Side-chain changes in a minibinder against a clostridial ribose 5-phosphate isomerase

A leucine, flanked by isoleucines and surrounded by charged side chains, marked the binding site on the target, ribose 5-phosphate isomerase from Clostridia. Facing it was a helical minibinder of 82 residues. All structures and binding effects described here were computed rather than measured.

Target sequence: MLKIKGVNKINKYENIIMILCQYYEVNYEEFNKLLKKREKSYLTVLLMKKFRCLNSEGLKEKLGIISNRSLHYKIKIAEEKILINKKFRDEYFELEEKIKENLKNA

Starting binder sequence: SEMRRRALEMARGLSRQNKIVIILLVEETEEDAGQSAEDARHLIRIARILIADATDPDYKAALEYLLRELQKIEAVVAAAEQ

Computed backbone of the complex, before any changes:
């Protein structure tokens, strides 16, 4: 029996990327450039941490970093931003909710 | 943890935004502060920034409590790194 789950077999990492592309109204190539410009990279890495996707294949390349140390540093800055910057925090929780809803509707 | 329980108790009457910040700081402390002394110091610096900007005395008190807990963690972790 064919299941819609075949479509739902897109891994969680890829689903999050899709949702981010939809939210920012960009395609994958535009999103990759967006991540290289820092601000959305912090928000993205914090979402990937929340949903346990930090070890996903290709994430470091997409962020433009080469090491786990650089990833750790980026997470620390993102954790600072969510604590002190209300605009960043509001955007994070809006995206977190959209991702949770997408994963629930599988 | 006793830290989480007490911080959340102190946060009960706070505004939504201030309560969210306390919850996030507790979570980041639980995840990160014990990893290295540098991680603890990073959160200490952030807590000091939040305290400096705080106007609600109950919010400030909750932040000051978490700062003291972070300082205890930093001391233990720093000693272990020697």
């Amino acid at each position: 029996m064919l299941k819609i789950k075949g479509v739902n077999k897109i891994n969680k990492y890829e689903n999050i990327i899709m949702i981010l592309c939809q939210y920012y109204e960009v395609n994958y190539e535009e999103f990759n450039k967006l991540l290289k410009k820092r601000e959305k990279s912090y928000l993205t890495v914090l979402l990937m941490k929340k949903f346990r996707c930090l070890n996903s294949e290709g994430l470091k390349e997409k962020l433009g970093i080469i090491s786990n140390r650089s990833l750790h540093y980026k997470i620390k800055i993102a954790e600072e931003k969510i604590l002190i910057n209300k605009k960043f925090r509001d955007e994070y929780f809006e995206l977190e909710e959209k991702i949770k809803e997408n994963l629930k509707n599988a | 943890s006793e830290m989480r329980r007490r911080a959340l108790e102190m946060a009960r009457g706070l505004s939504r935004q201030n309560k969210i910040v306390i919850i996030l700081l507790v979570e980041e402390t639980e995840e990160d502060a014990g990893q290295s002394a540098e991680d603890a110091r990073h959160l200490i610096r952030i807590a000091r920034i939040l305290i400096a900007d705080a106007t609600d005395p109950d919010y400030k008190a909750a932040l000051e409590y978490l700062l003291r807990e972070l300082q205890k963690i930093e001391a233990v972790v720093a000693a272990a790194e020697q």

In the starting model, the binder's second helix laid Leu24 and Leu25 against a hydrophobic patch formed by target Ile82, Leu83 and Phe93. Its third helix added Ile46 and Leu50 around target Leu83 and Ile84. Nearby, binder Glu31, Asp32 and Asp39 made salt bridges with target lysines, and binder Arg45 paired with target Glu80. Each trial made one change to the baseline, meaning the best design up to that point.

Trial 1 examined I20R, on the second helix, and predicted binding was enhanced. Ile20 had only grazed target Arg89 and Phe93, whereas arginine rested against Phe93 and formed a salt bridge with target Asp90. Its long stem and charged tip probably suited a spot where a ring lay beside an acid. Elsewhere, binder Gln17 gained a hydrogen bond to Asp90 and binder Val21 met Arg89, while the third helix lost a little contact. I20R entered the baseline.

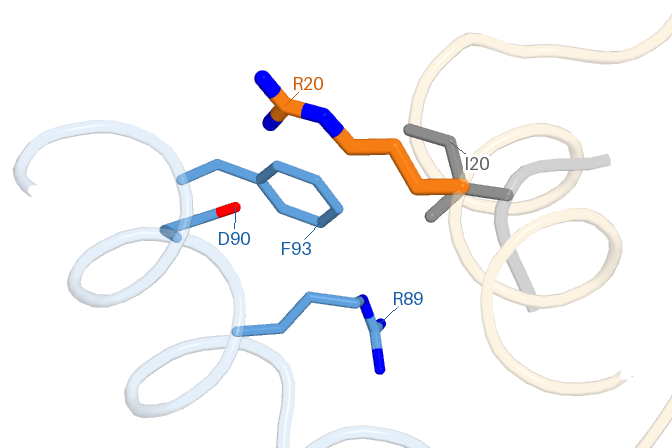
I20R is shown with target Arg89, Asp90 and Phe93, with the old side chain in gray, the new one in orange and target residues in blue. In every panel, a dashed line is a polar contact in that particular model; the text counts only contacts that most of the models share.

Trial 2 made Q17D, and computed affinity improved over the baseline. Gln17, a turn earlier on the same helix, had leaned on target Lys86 and hydrogen-bonded to target Arg89 and Asp90. Aspartate kept the Lys86 contact and made a salt bridge with Arg89. That pairing apparently outweighed the cost of placing a negative charge near Asp90. Q17D was carried forward with I20R.

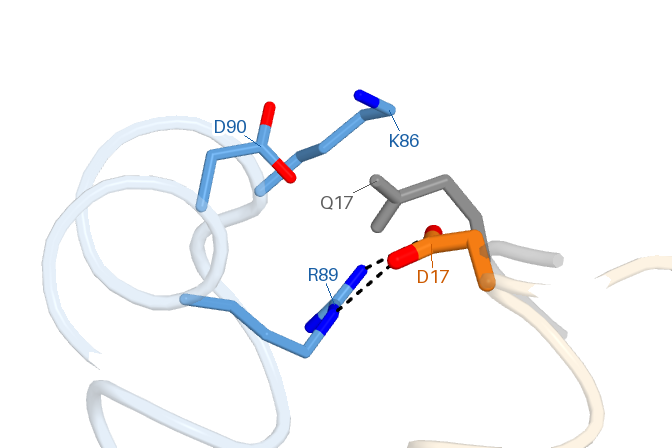
Q17D is shown with target Lys86, Arg89 and Asp90.

In trial 3, adding E31Q was predicted to make binding no different. Glu31, on the second helix, had formed a salt bridge with target Lys49 while lying near the like charge of target Glu79. Neutral glutamine hydrogen-bonded to Lys49 instead. Giving up an attraction and a repulsion together may have balanced out, and the baseline kept Glu31.

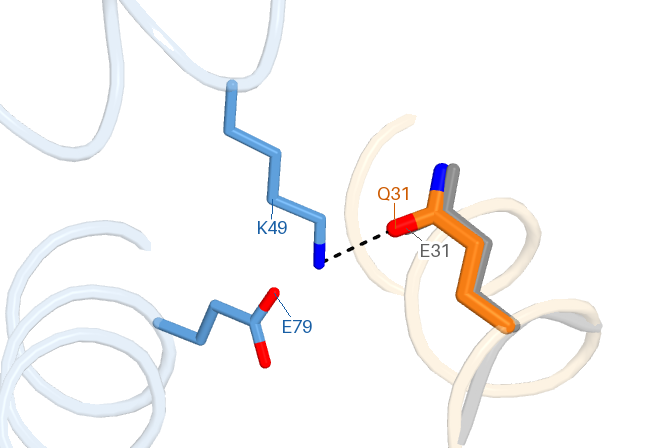
E31Q is shown with target Lys49 and Glu79.

The binder with D17F, in trial 4, was predicted to bind far less avidly than the baseline. Phenylalanine could not replace the salt bridge from Asp17 to target Arg89, and it brought a bulky nonpolar ring to a charged neighborhood. The variant could not be placed reliably on the target, so this explanation was an inference from the old contacts. Asp17 stayed.

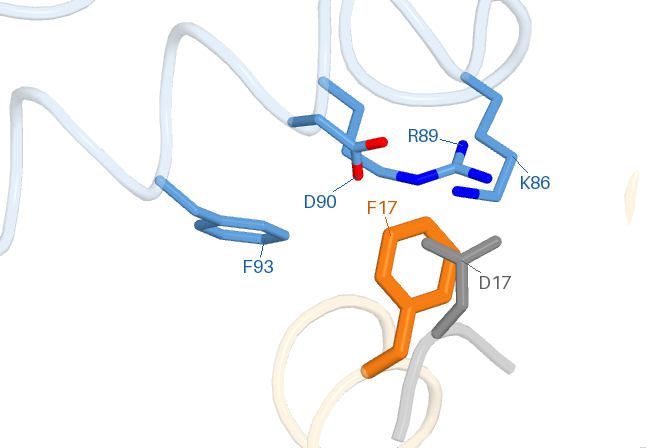
D17F is shown with target Lys86, Arg89, Asp90 and Phe93.

Trial 5 introduced L24D, and predicted binding moved sharply downward. Leu24, in the middle of the second helix, had nestled against target Ile82, Arg89 and Phe93. No dependable arrangement emerged for the variant. Stripping water from a carboxylate to bury it among nonpolar groups is costly, and the nearby arginine presumably could not compensate. The change was dropped.

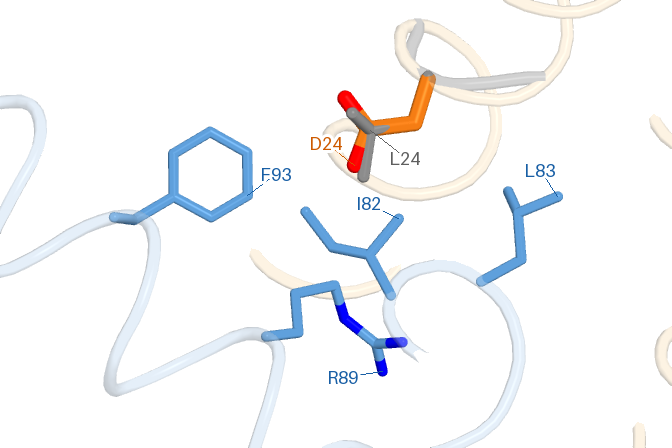
L24D is shown laid onto the earlier design's pose, with target Ile82, Leu83, Arg89 and Phe93.

With D17W in trial 6, modelled engagement with the target faded greatly. Asp17 had touched target Lys86 and paired with target Arg89, but the tryptophan variant had no trustworthy placement. Both aromatic replacements had now fared badly, suggesting that this position preferred a compact polar group, ideally an acid. The baseline was unchanged.

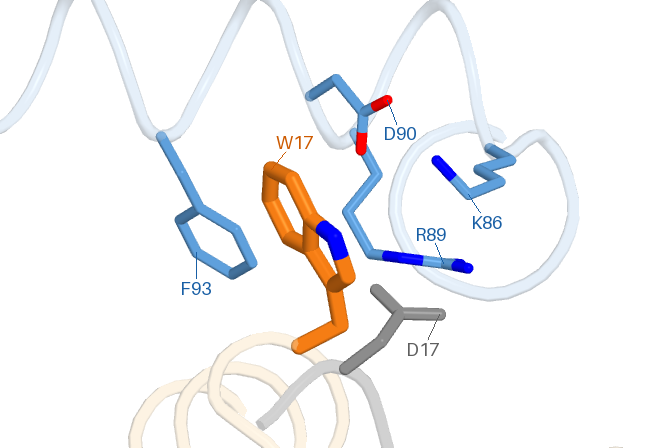
D17W is shown with target Lys86, Arg89, Asp90 and Phe93.

Trial 7 examined E28D, and predicted binding was diminished. Glu28, on the second helix, had lain against target Glu79 and Leu83 despite sharing the charge of Glu79. Aspartate, one carbon shorter, remained beside Glu79 but no longer reached Leu83. It thus seemed to keep the liability while losing the useful packing. Binder Glu31 also shed its own close approach to Glu79, evidently without making up the difference. The change was not kept.

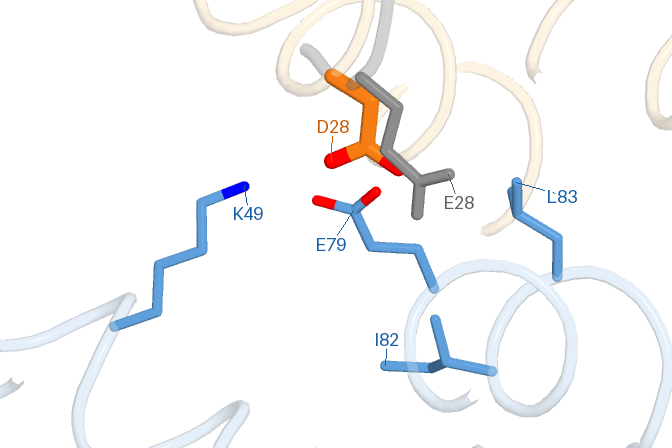
E28D is shown with target Lys49, Glu79, Ile82 and Leu83.

In trial 8, adding L25G was predicted to make binding much weaker. Leu25 had reached from the second helix to target Leu83, and the variant could not be positioned with confidence. Glycine has no side chain to cover a hydrophobic neighbor, and its flexibility tends to destabilize helices. Either effect could have contributed, and Leu25 was retained.

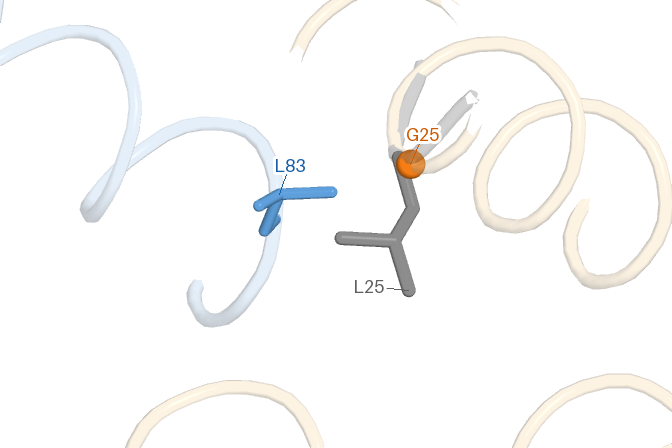
L25G is shown laid onto the earlier design's pose, with target Leu83.

The binder with L24M, in trial 9, was expected to bind less avidly than the baseline. Methionine preserved the leucine's contacts with target Ile82, Arg89 and Phe93 and even added target Leu83, so the contacts did not explain the decline. One possibility was that a flexible, unbranched chain fitted less snugly or paid more to be held still. Leu24 stayed.

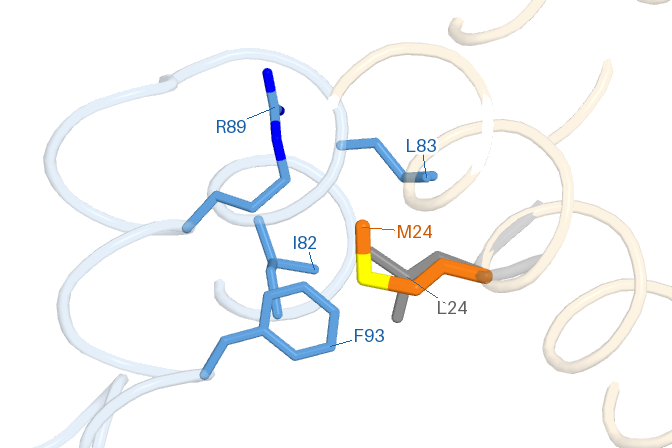
L24M is shown with target Ile82, Leu83, Arg89 and Phe93.

Trial 10 introduced V21F, and computed binding fell steeply. Val21 had rested against target Arg89, on the same face of the second helix as binder Asp17 and Leu24. The model gave no reliable complex for the variant. A large ring in that space may have kept the neighboring side chains from seating, and the change was set aside.

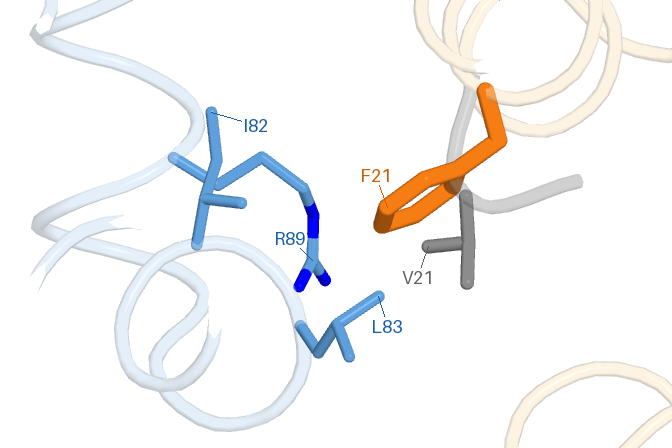
V21F is shown with target Ile82, Leu83 and Arg89.

With E28F in trial 11, predicted engagement with the target intensified. Phenylalanine kept the glutamate's packing against target Glu79 and Leu83, added target Ile82, and removed the clash of like charges. Elsewhere, binder Glu27 gained a salt bridge with target Lys50, binder Asp39 gained a hydrogen bond to target His72, and binder Glu31 was no longer close to Glu79. Read alongside E28D, the result suggested that position 28 rewarded reach and nonpolar surface. E28F joined I20R and Q17D in the baseline.

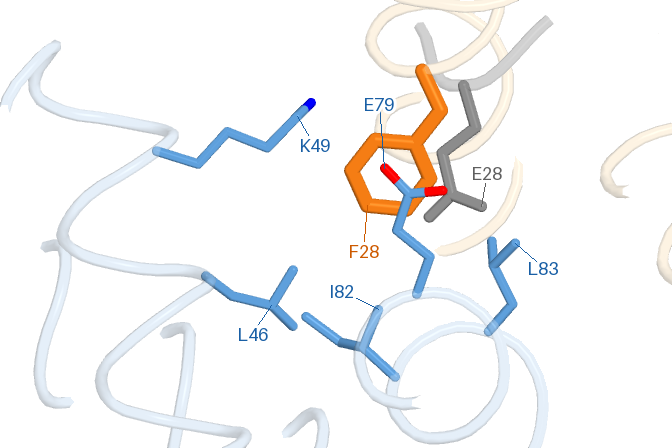
E28F is shown with target Leu46, Lys49, Glu79, Ile82 and Leu83.

Trial 12 made I49V, on the third helix, and computed affinity was on par with the baseline. Ile49 had pressed against target Ile84, which the shorter valine hardly reached. The salt bridge from binder Arg45 to target Glu80 also disappeared. Neither contact appeared to bear much load, but with nothing gained the baseline kept Ile49.

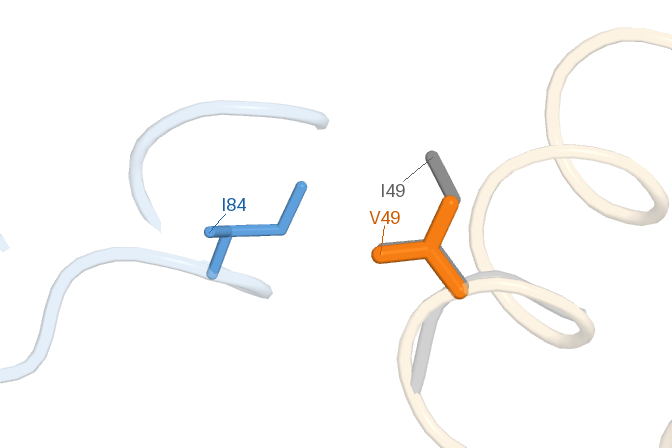
I49V is shown with target Ile84.

In trial 13, adding L25M was predicted to weaken binding severely. Leu25 had sat against target Leu83, and no credible placement was found for the methionine variant. Methionine is hydrophobic and comfortable in helices, so those qualities alone were apparently insufficient. Together with L25G, this pointed to a need for leucine's branched shape, whether against the target or within the binder's own fold. The change was discarded.

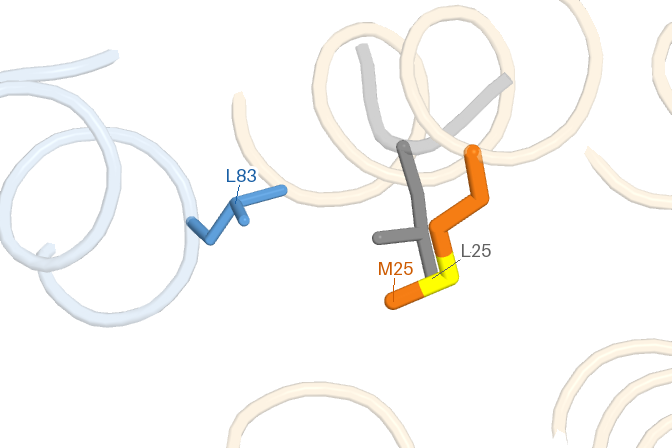
L25M is shown laid onto the earlier design's pose, with target Leu83.

The binder with D53Q, in trial 14, was predicted to bind about as avidly as the baseline. Neither aspartate nor glutamine at this third-helix position made lasting contact with the target, which probably explained why removing the charge mattered so little. Asp53 remained.

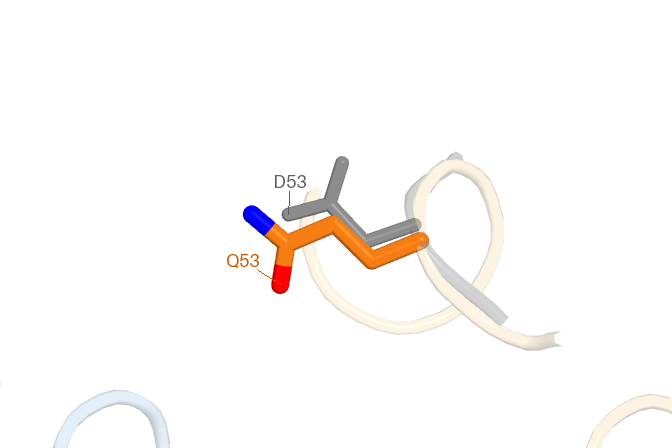
D53Q is shown, with no target residue close enough to be drawn.

Trial 15 introduced L24G, and predicted binding went down. The leucine's contacts with target Ile82, Arg89 and Phe93 vanished, leaving glycine just brushing target Leu83. Binder Phe28 picked up target Leu46 and binder Ile46 picked up target Ile84, perhaps cushioning the loss. The decline was milder than with L24D, hinting that a gap cost less than a buried charge, although the baselines differed. Leu24 was kept.

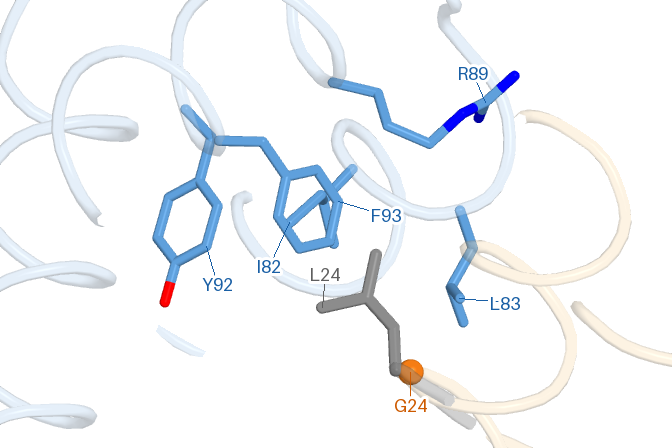
L24G is shown with target Ile82, Leu83, Arg89, Tyr92 and Phe93.

Trial 16 examined E31D, and modelled binding was essentially unaffected. In this baseline Glu31 formed salt bridges with target Lys49 and Arg52, and aspartate maintained both. Those long, flexible partners could presumably adjust to a shorter acid, whereas the same shortening at position 28 had cost a packing contact. The change was not carried forward.

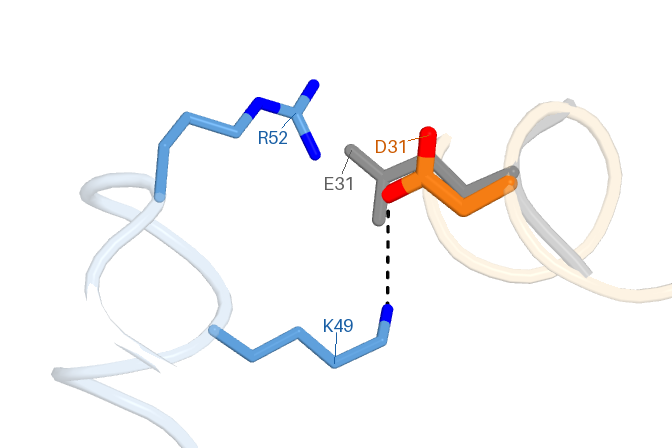
E31D is shown with target Lys49 and Arg52.

Trial 17 made I46W, on the third helix, and computed affinity stayed level with the baseline. Tryptophan kept the isoleucine's contacts with target Glu80 and Leu83 and extended to target Ile84. Binder Arg20 regained its salt bridge with target Asp90, which had lapsed in the baseline. However, binder Arg45 lost Glu80 and binder Ile49 lost Ile84. The larger ring seemed simply to trade some contacts for others, and Ile46 stayed.

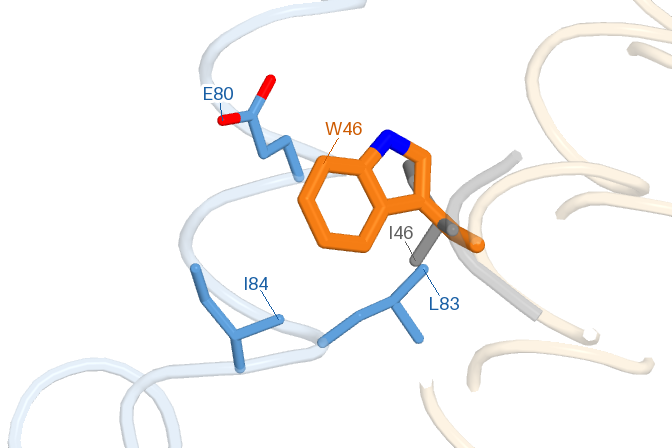
I46W is shown with target Glu80, Leu83 and Ile84.

In trial 18, adding V21P was predicted to leave binding much the same. Proline lay against target Arg89 as valine had. Binder Asp17 switched its salt bridge from Arg89 to target Lys86, and binder Arg20 paired with target Asp90. Proline often disrupts helices, but its tolerance here, set against V21F, suggested that compactness mattered most in the model. The baseline kept Val21.

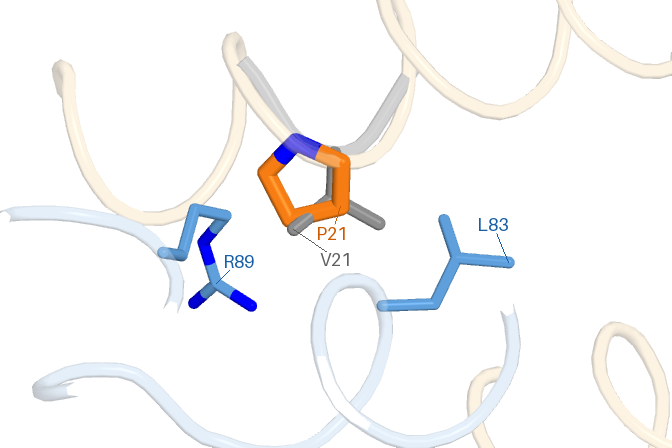
V21P is shown with target Leu83 and Arg89.

With A62V in trial 19, predicted engagement with the target remained steady. Position 62 lay on the binder's fourth helix, where neither alanine nor valine touched the target consistently. The added bulk probably had no bearing on the interface, and the change was not adopted.

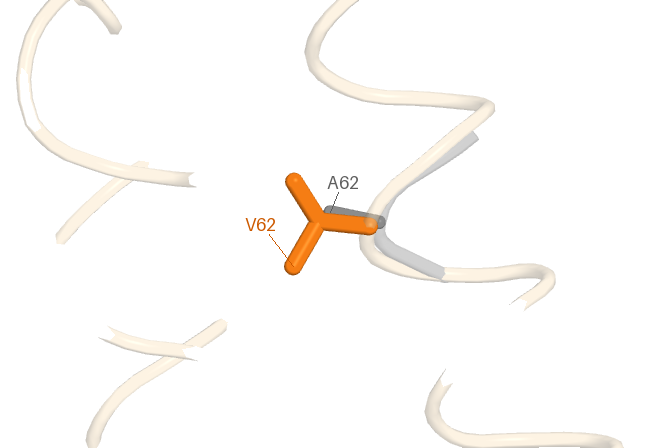
A62V is shown, with no target residue near enough to appear.

The best design overall carried Q17D, I20R and E28F, all on the second helix. It was predicted to bind far better than the starting design, and its interface was modelled with confidence.

Final binder sequence: SEMRRRALEMARGLSRDNKRVIILLVEFTEEDAGQSAEDARHLIRIARILIADATDPDYKAALEYLLRELQKIEAVVAAAEQ

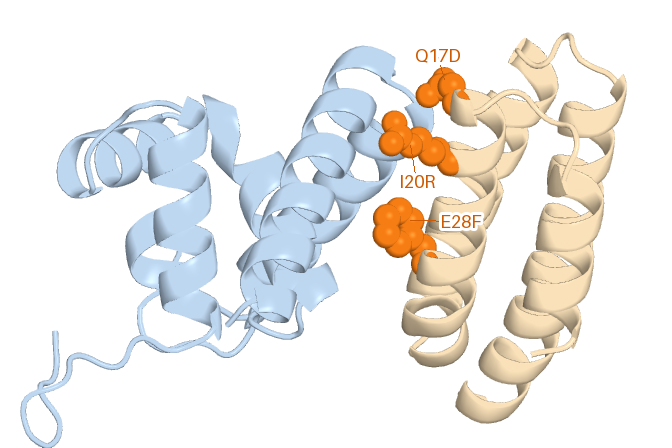
The whole final complex is shown with the target in pale blue, the binder in pale orange and the side chains that differ from the start as orange spheres.

Taken together, the predictions favored a binder whose second helix covered target Ile82, Leu83 and Phe93 with well-fitted nonpolar side chains. That meant leucine at binder positions 24 and 25, phenylalanine at 28 and a compact residue at 21. Beside this core they favored aspartate at 17, facing target Lys86 and Arg89, and arginine at 20, lying on target Phe93 and pairing with target Asp90 in some models. Binder position 31 accepted either acid or glutamine, and positions 46 and 49 tolerated the hydrophobic replacements tried, while changes at 53 and 62 offered nothing.

The predictions argued against aromatic rings at binder positions 17 and 21, an acid at 24, and an acid at 28 beside target Glu79, especially a short one. They also disfavored replacing either central leucine with glycine, or even with a side chain as similar as methionine.